A nanobody against 6-carboxy-5,6,7,8-tetrahydropterin synthase

Our target is 6-carboxy-5,6,7,8-tetrahydropterin synthase from Desulfovibrionaceae. The site takes in a helix, the strand at the end of the chain, and nearby loops. Every structure and binding outcome here comes from prediction, and nothing has been measured.

Here is the target: MPPIYTIAVAGDFSAAHRLPGHPGPCAAMHGHNFQVTAEICADSLINGMVADFLDVRTAMDAIFADLDHACLNDVPALDPPTAEVLAGYILSRLKARLDDGRVRVTAVTVVESRGLAATCREA

And here is our starting binder, a nanobody of 119 residues: QVQLVESGGGLVQAGGSLRLSCAASGSISNALLMGWYRQAPGKQRELVAAIDTAGITEYADSVKGRFTISRDNAKNTVYLQMNSLKPGDTAVYYCNLYQVLRGLLYSYWGQGTQVTVSS

Computed backbone of the complex, before any changes:
Amino acid sequence: MPPIYTIAVAGDFSAAHRLPGHPGPCAAMHGHNFQVTAEICADSLINGMVADFLDVRTAMDAIFADLDHACLNDVPALDPPTAEVLAGYILSRLKARLDDGRVRVTAVTVVESRGLAATCREA
Amino acid sequence: QVQLVESGGGLVQAGGSLRLSCAASGSISNALLMGWYRQAPGKQRELVAAIDTAGITEYADSVKGRFTISRDNAKNTVYLQMNSLKPGDTAVYYCNLYQVLRGLLYSYWGQGTQVTVSS
Repeated sequence: MPPIYTIAVAGDFSAAHRLPGHPGPCAAMHGHNFQVTAEICADSLINGMVADFLDVRTAMDAIFADLDHACLNDVPALDPPTAEVLAGYILSRLKARLDDGRVRVTAVTVVESRGLAATCREA
Repeated sequence: QVQLVESGGGLVQAGGSLRLSCAASGSISNALLMGWYRQAPGKQRELVAAIDTAGITEYADSVKGRFTISRDNAKNTVYLQMNSLKPGDTAVYYCNLYQVLRGLLYSYWGQGTQVTVSS
């Protein structure tokens, strides 16, 4: 069985959201810097890499551009706009842009400011 | 499990048009992203176009302005309108769907439909 090489590539964006059905402060609009980490794997390396870091960052930045400075409640694909839903959405978009016969994006982790982390993984 | 069946492929002369359809066996209203990919012999599968639940689209640079993706949730179908076809568009075209169930991202793929563009 060949070795699996995995890299983690991080980025962030800023957006606001609210969870109106949630008790307490989460019902009000809050701004966060969302930290996003993508895990990417391959069973072989090209030029010693799983994937070129700039290609991965370009894909992440393109996705973040659709979300940055938005109220996530106004992004219909993010209903409800929780970290869990956001992780799944970003994972699907990254897989569309980056997956090929060798490289797979396997997980996305989203961290809201100060510690709530949610991960969506491929099945 | 969602099954995807592509149709609409075939042989066409350069400059022609084709419309591909991808019928899903279940509702696509909760699919996060649906898309079309293509693979020519000896090459890696590549994204052609994708569309999310809000109708936001993404296209490969090589097809921008010539191809249009759309989705019809009522018919559980995604379309790819391909205009101004070039011999370099020759490939097997695959439909794909991503959805989240129980915290995991599932991907579903069709078996593909051949598109051949003659010069």

Numbering runs sequentially along each chain. Changes are always in the binder, and each candidate is built from, and compared with, the best design so far, the incumbent.

We begin in CDR3 with G103L and L105Y. G103 grazes the target's C120 and R121. L105 rests against target L91, S92 and K95, and its backbone hydrogen-bonds to those of R121 and A123. Predicted binding strength is far lower than for the incumbent. No reliable complex emerges. Both changes add bulk, so crowding is plausible, but we cannot say which is responsible.

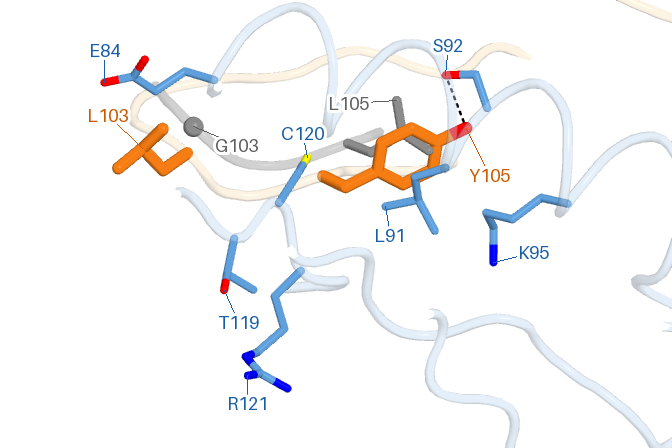
L105Y and G103L near target L91, S92, K95, C120 and R121, with old side chains gray, new ones orange and target residues blue. Only one of the repeated predictions is pictured each time, with dashes for its possible hydrogen bonds; the discussion ignores those that don't recur across predictions.

Next, L105Y comes with L33I in CDR1, where the leucine lies against the target's S92 and R93. This pair greatly weakens predicted binding, and the nanobody cannot be placed with confidence. The shared tyrosine is a suspect, though isoleucine, which branches closer to the backbone, may also fit poorly.

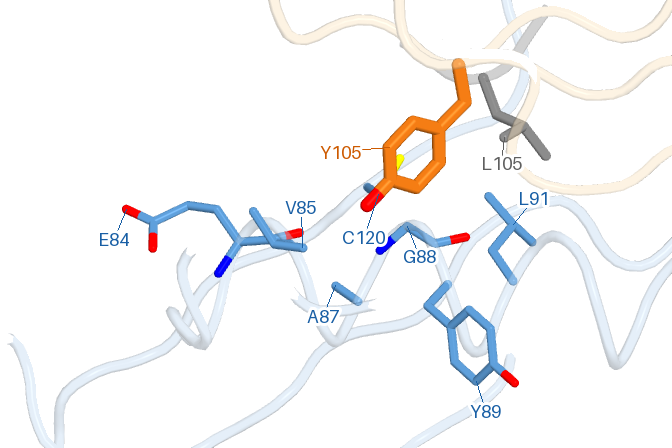
L105Y laid onto the earlier pose, near target G88, Y89, L91 and C120.

Now take D52E with Y98L. D52, in CDR2, touches and hydrogen-bonds to target Y89, while Y98, in CDR3, leans on S92 and K95. Binding-wise, the variant is predicted to be impaired. Yet those contacts survive, and E52 adds a salt bridge to target R93. The contacts don't explain the loss, and an extra salt bridge evidently guarantees nothing.

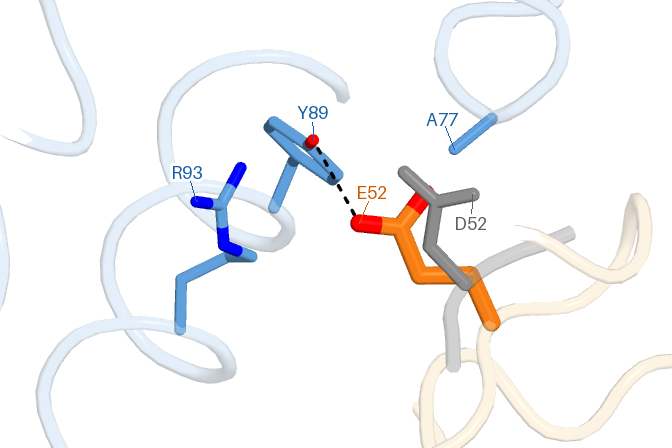
D52E with target A77, Y89 and R93.

V100T and L105N both make CDR3 more polar. V100 only brushes target G88 and C120, while L105 sits against L91, S92 and K95. If this pair goes ahead, the incumbent is expected to be much the better binder. The candidate has no dependable pose. Burying an asparagine where leucine lay could be costly, although the threonine's part is unknown.

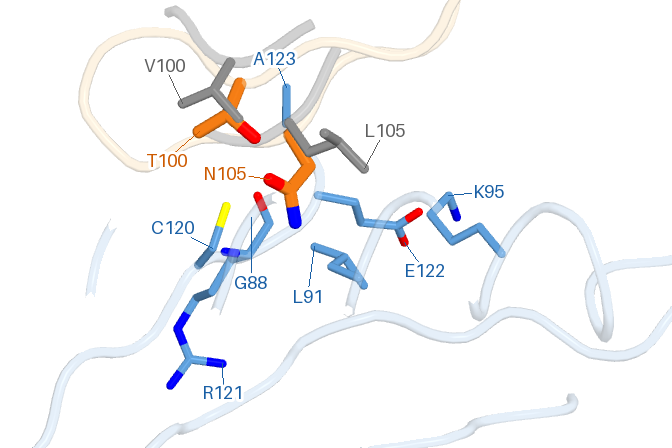
L105N and V100T laid onto the earlier pose, near target G88, L91, K95, C120 and R121.

G103F with Y106G puts a ring on the glycine beside target C120 and R121, and removes the ring that touches A123. From what the model says, this likely diminishes binding sharply. No convincing arrangement is found. Moving a glycine's flexibility along the loop could reshape it on either side of L105.

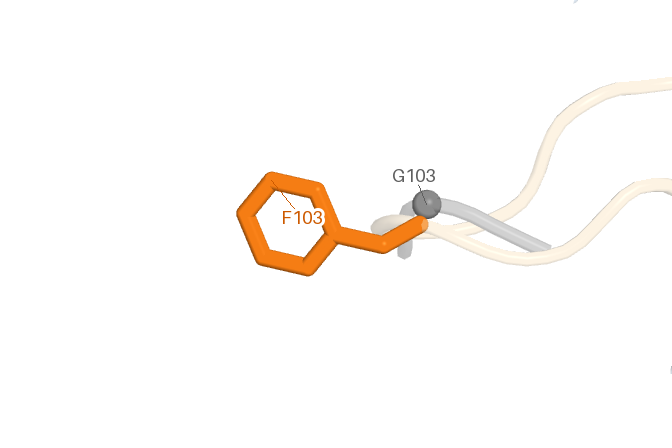
G103F, with no target residue near enough to be drawn.

We turn to L32S and E58Q. L32, in CDR1, covers target G88, Y89 and S92, and E58, in CDR2, forms salt bridges with R93 and R97. Together the changes are expected to lower affinity greatly, and the pose becomes uncertain. Serine offers little nonpolar surface and glutamine has no charge, so either could be to blame.

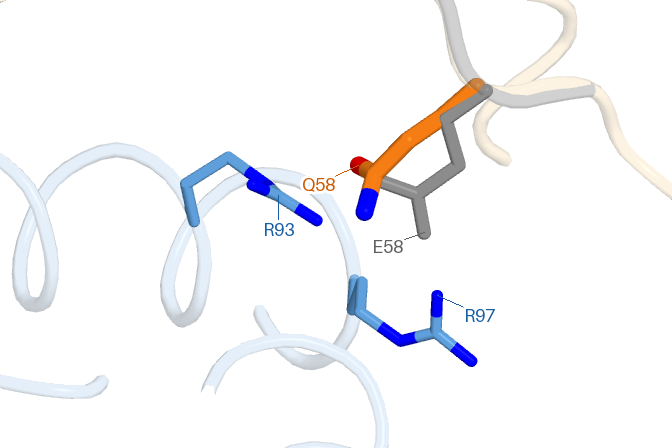
E58Q laid onto the earlier pose, with target R93 and R97.

Y98W and G103E alter the tyrosine against target S92 and K95 and the glycine near C120 and R121. In the prediction, binding strength seems far below the incumbent's. We get no trustworthy complex to inspect. Tryptophan may be too large, or the loop may need its glycine.

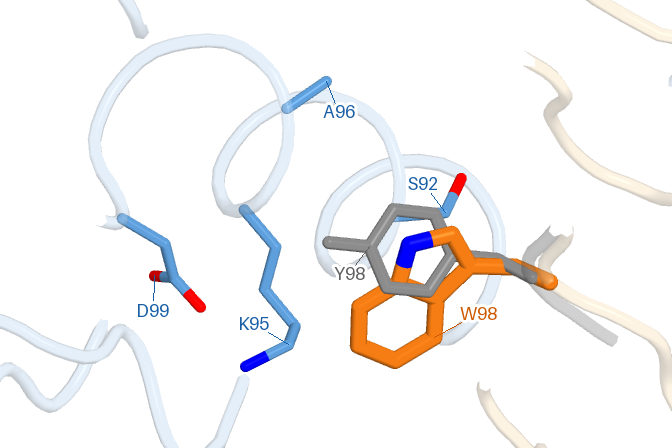
Y98W laid onto the earlier pose, near target S92, K95, A96 and D99.

Here is Y98L alone, again replacing the ring that meets target S92 and K95. This weakens predicted binding. L98 keeps S92 but loses K95. It reaches both when paired with D52E, and that candidate also falls behind, so the likelier lesson is that tyrosine's broad face suits this spot better than leucine does.

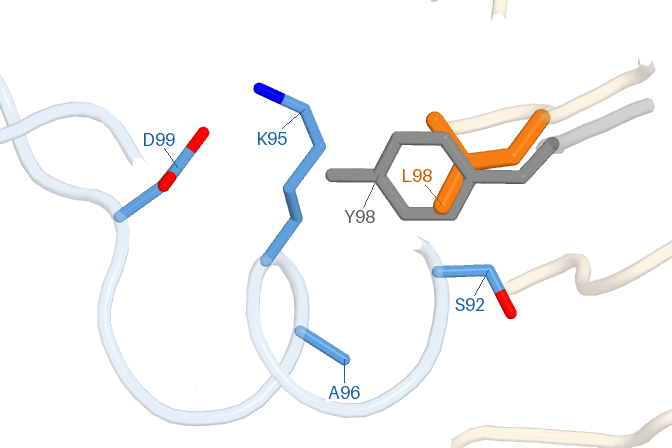
Y98L with target S92, K95, A96 and D99.

In CDR2 we try T53S and E58D. T53 skims target P76 and A77, and E58 pairs with R93 and R97. Binding-wise, the variant is predicted to be improved, and it becomes the incumbent. S53 just brushes A77, while D58 keeps both salt bridges. A shorter acid may hold the arginines with less flexibility to give up, but the credit belongs to the pair.

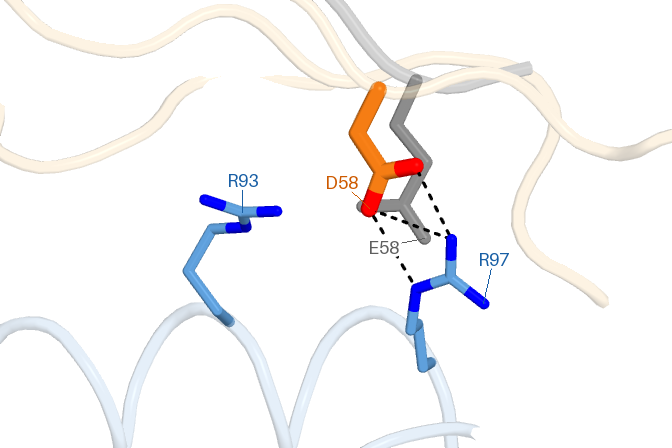
E58D with target R93 and R97.

Then come A31N, at a CDR1 position with no steady target contact, and L104E, at a CDR3 leucine lying on target R121 and A123. If these go ahead, the incumbent is predicted to be outperformed, so we carry both forward. N31 makes no steady contact either, E104 keeps only A123, and binder D58 now also nestles against R97. An acid may be comfortable near R121, but no salt bridge appears, and the gain stays unexplained.

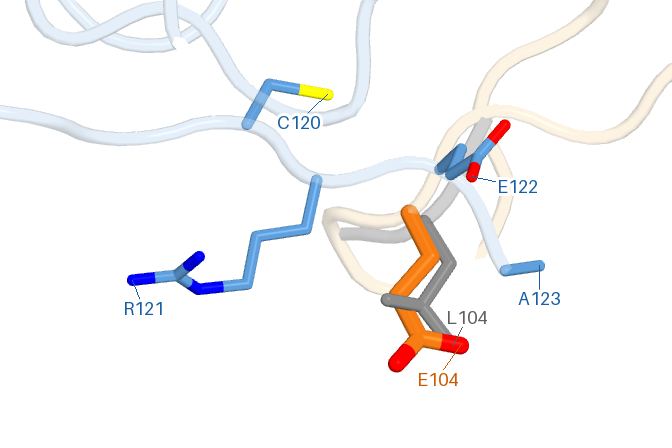
L104E with target C120, R121, E122 and A123.

L33V shortens the leucine on target S92 and R93. From what the model says, this likely diminishes binding a great deal. V33 keeps S92 but no longer reaches R93, and target A96 trades its contact with the binder's framework Y37 for one with Y98. Leucine's length and shape seem to seat the nanobody on the helix.

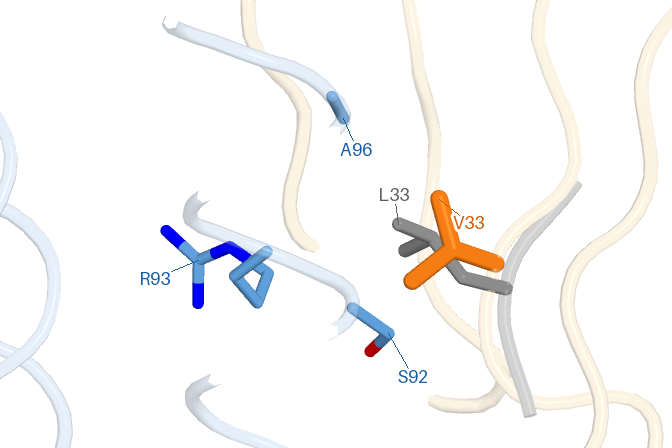
L33V with target S92, R93 and A96.

G103P replaces the glycine that now skims target T119, C120 and R121. It is expected to lower affinity. Proline makes the same faint contacts, so the cause may lie in the backbone. Glycine allows conformations that other residues resist, which would fit the other replacements here too.

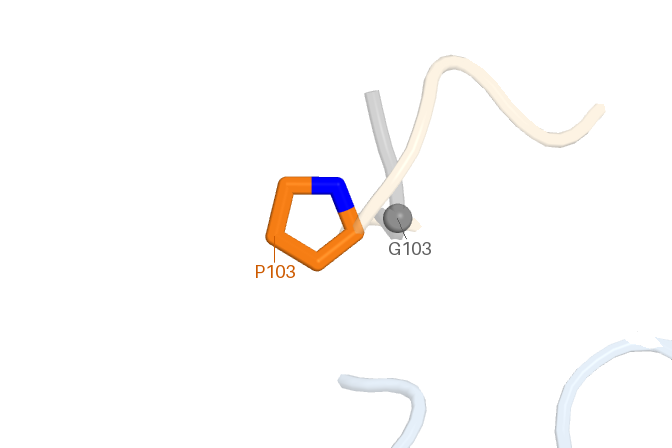
G103P, with no target residue close enough to appear.

A54G removes the CDR2 methyl group that presses on target P76. Predicted binding strength is higher than for the incumbent, and this candidate takes its place. G54 only grazes P76, but binder D52 gains contact with A77. Less bulk, or a freer backbone, probably lets CDR2 settle against this target loop.

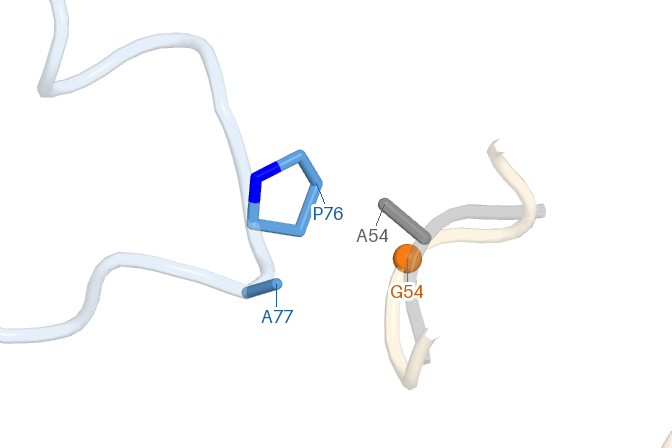
A54G with target P76 and A77.

D58W and L105W put tryptophan in place of the acid facing target R93 and R97 and the leucine against L91, S92 and K95. The pair severely weakens predicted binding, leaving no credible pose. It removes a complementary charge and may overfill the leucine's space, and we cannot separate those effects.

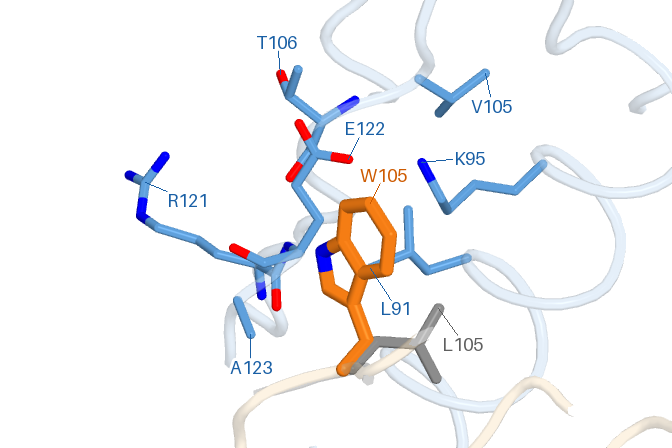
L105W laid onto the earlier pose, near target L91, K95, R121, E122 and A123.

I56K changes a CDR2 isoleucine that touches target D66. Binding-wise, the variant is predicted to be about unchanged, and we keep the incumbent. Lysine preserves the contact and adds a salt bridge to D66. Perhaps the cost of shedding water and ordering a long side chain cancels the attraction.

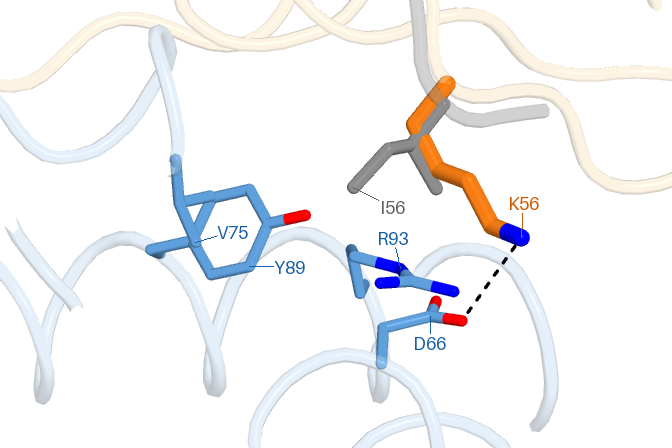
I56K with target D66, V75, Y89 and R93.

Consider G54R with L105I. G54 lies lightly by target P76, and L105 meets L91, S92 and K95. If these go ahead, the incumbent is expected to remain by far the better binder. Even so, R54 contacts P76, and I105 keeps the leucine's partners and backbone bonds while adding E122. Binder V100 gains C120 and G103 gains a backbone bond to R121, while L32 slips from Y89 to G88. That shift may signal a strained fit, but added contacts clearly need not mean a better design.

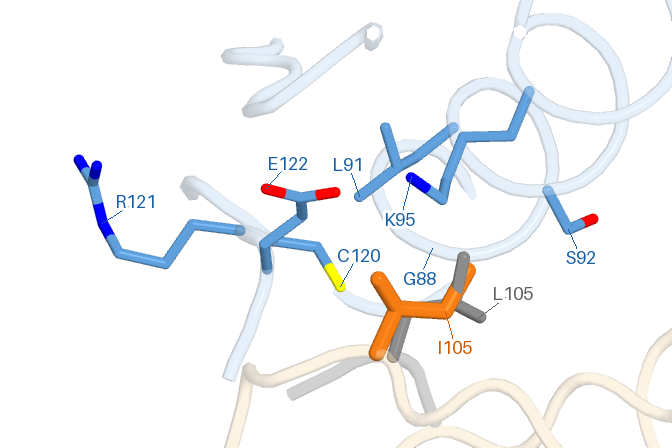
L105I with target G88, L91, S92, K95, C120, R121 and E122.

L32F and D58S alter the leucine on target Y89 and S92 and the acid paired with R93 and R97. From what the model says, they likely diminish binding heavily. The placement is again unreliable. Every candidate that neutralizes binder position 58 fares this way, though each carries another change, here a ring that may crowd the helix.

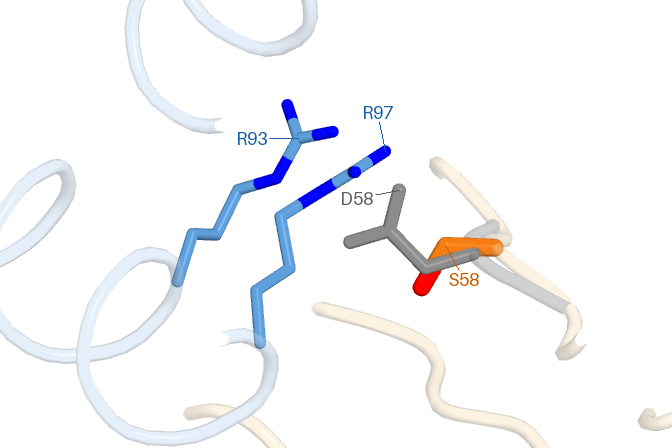
D58S laid onto the earlier pose, with target R93 and R97.

Y106F removes the hydroxyl from the CDR3 ring touching target A123. It is expected to leave affinity essentially intact, and the incumbent stays. Phenylalanine makes the same contact, so the hydroxyl appears dispensable.

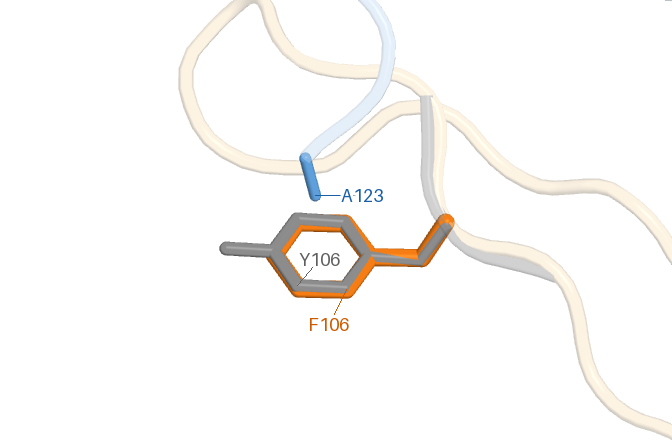
Y106F with target A123.

The best design overall carries A31N, T53S, A54G, E58D and L104E. It is predicted to bind far better than the start, with a confidently modelled interface.

Its sequence is: QVQLVESGGGLVQAGGSLRLSCAASGSISNNLLMGWYRQAPGKQRELVAAIDSGGITDYADSVKGRFTISRDNAKNTVYLQMNSLKPGDTAVYYCNLYQVLRGELYSYWGQGTQVTVSS

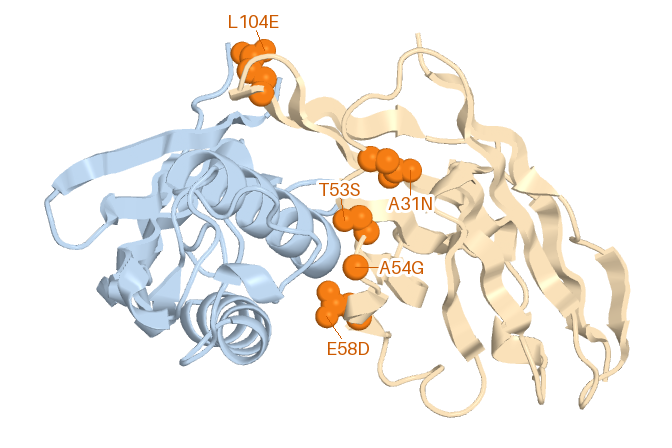
The whole final complex, with the target pale blue, the binder pale orange and side chains that differ from the start as orange spheres.

So what does this target want? Along its helix, the predictions favor leucines at binder positions 32, 33 and 105 and tyrosine at 98, covering target Y89, L91, S92, R93 and K95, with binder Y37 on A96. The case is most direct at 33 and 98, since 32 and 105 change only in pairs. Target R93 and R97 appear to want an acid at binder 58, and binder D52 supplies a hydrogen bond to Y89.

At the target's chain end, the predictions favor keeping the backbone bonds from binder 105 to R121 and A123, with glycine at 103, and they accept glutamate at 104 and either tyrosine or phenylalanine at 106. Beside target P76 they favor glycine at binder 54, while 56 takes isoleucine or lysine. They count against shortening 33, replacing the ring at 98 with leucine or stiffening 103, and, less certainly, against neutralizing 58 or making 105 bulky or polar. And they give no reason to add a salt bridge for its own sake.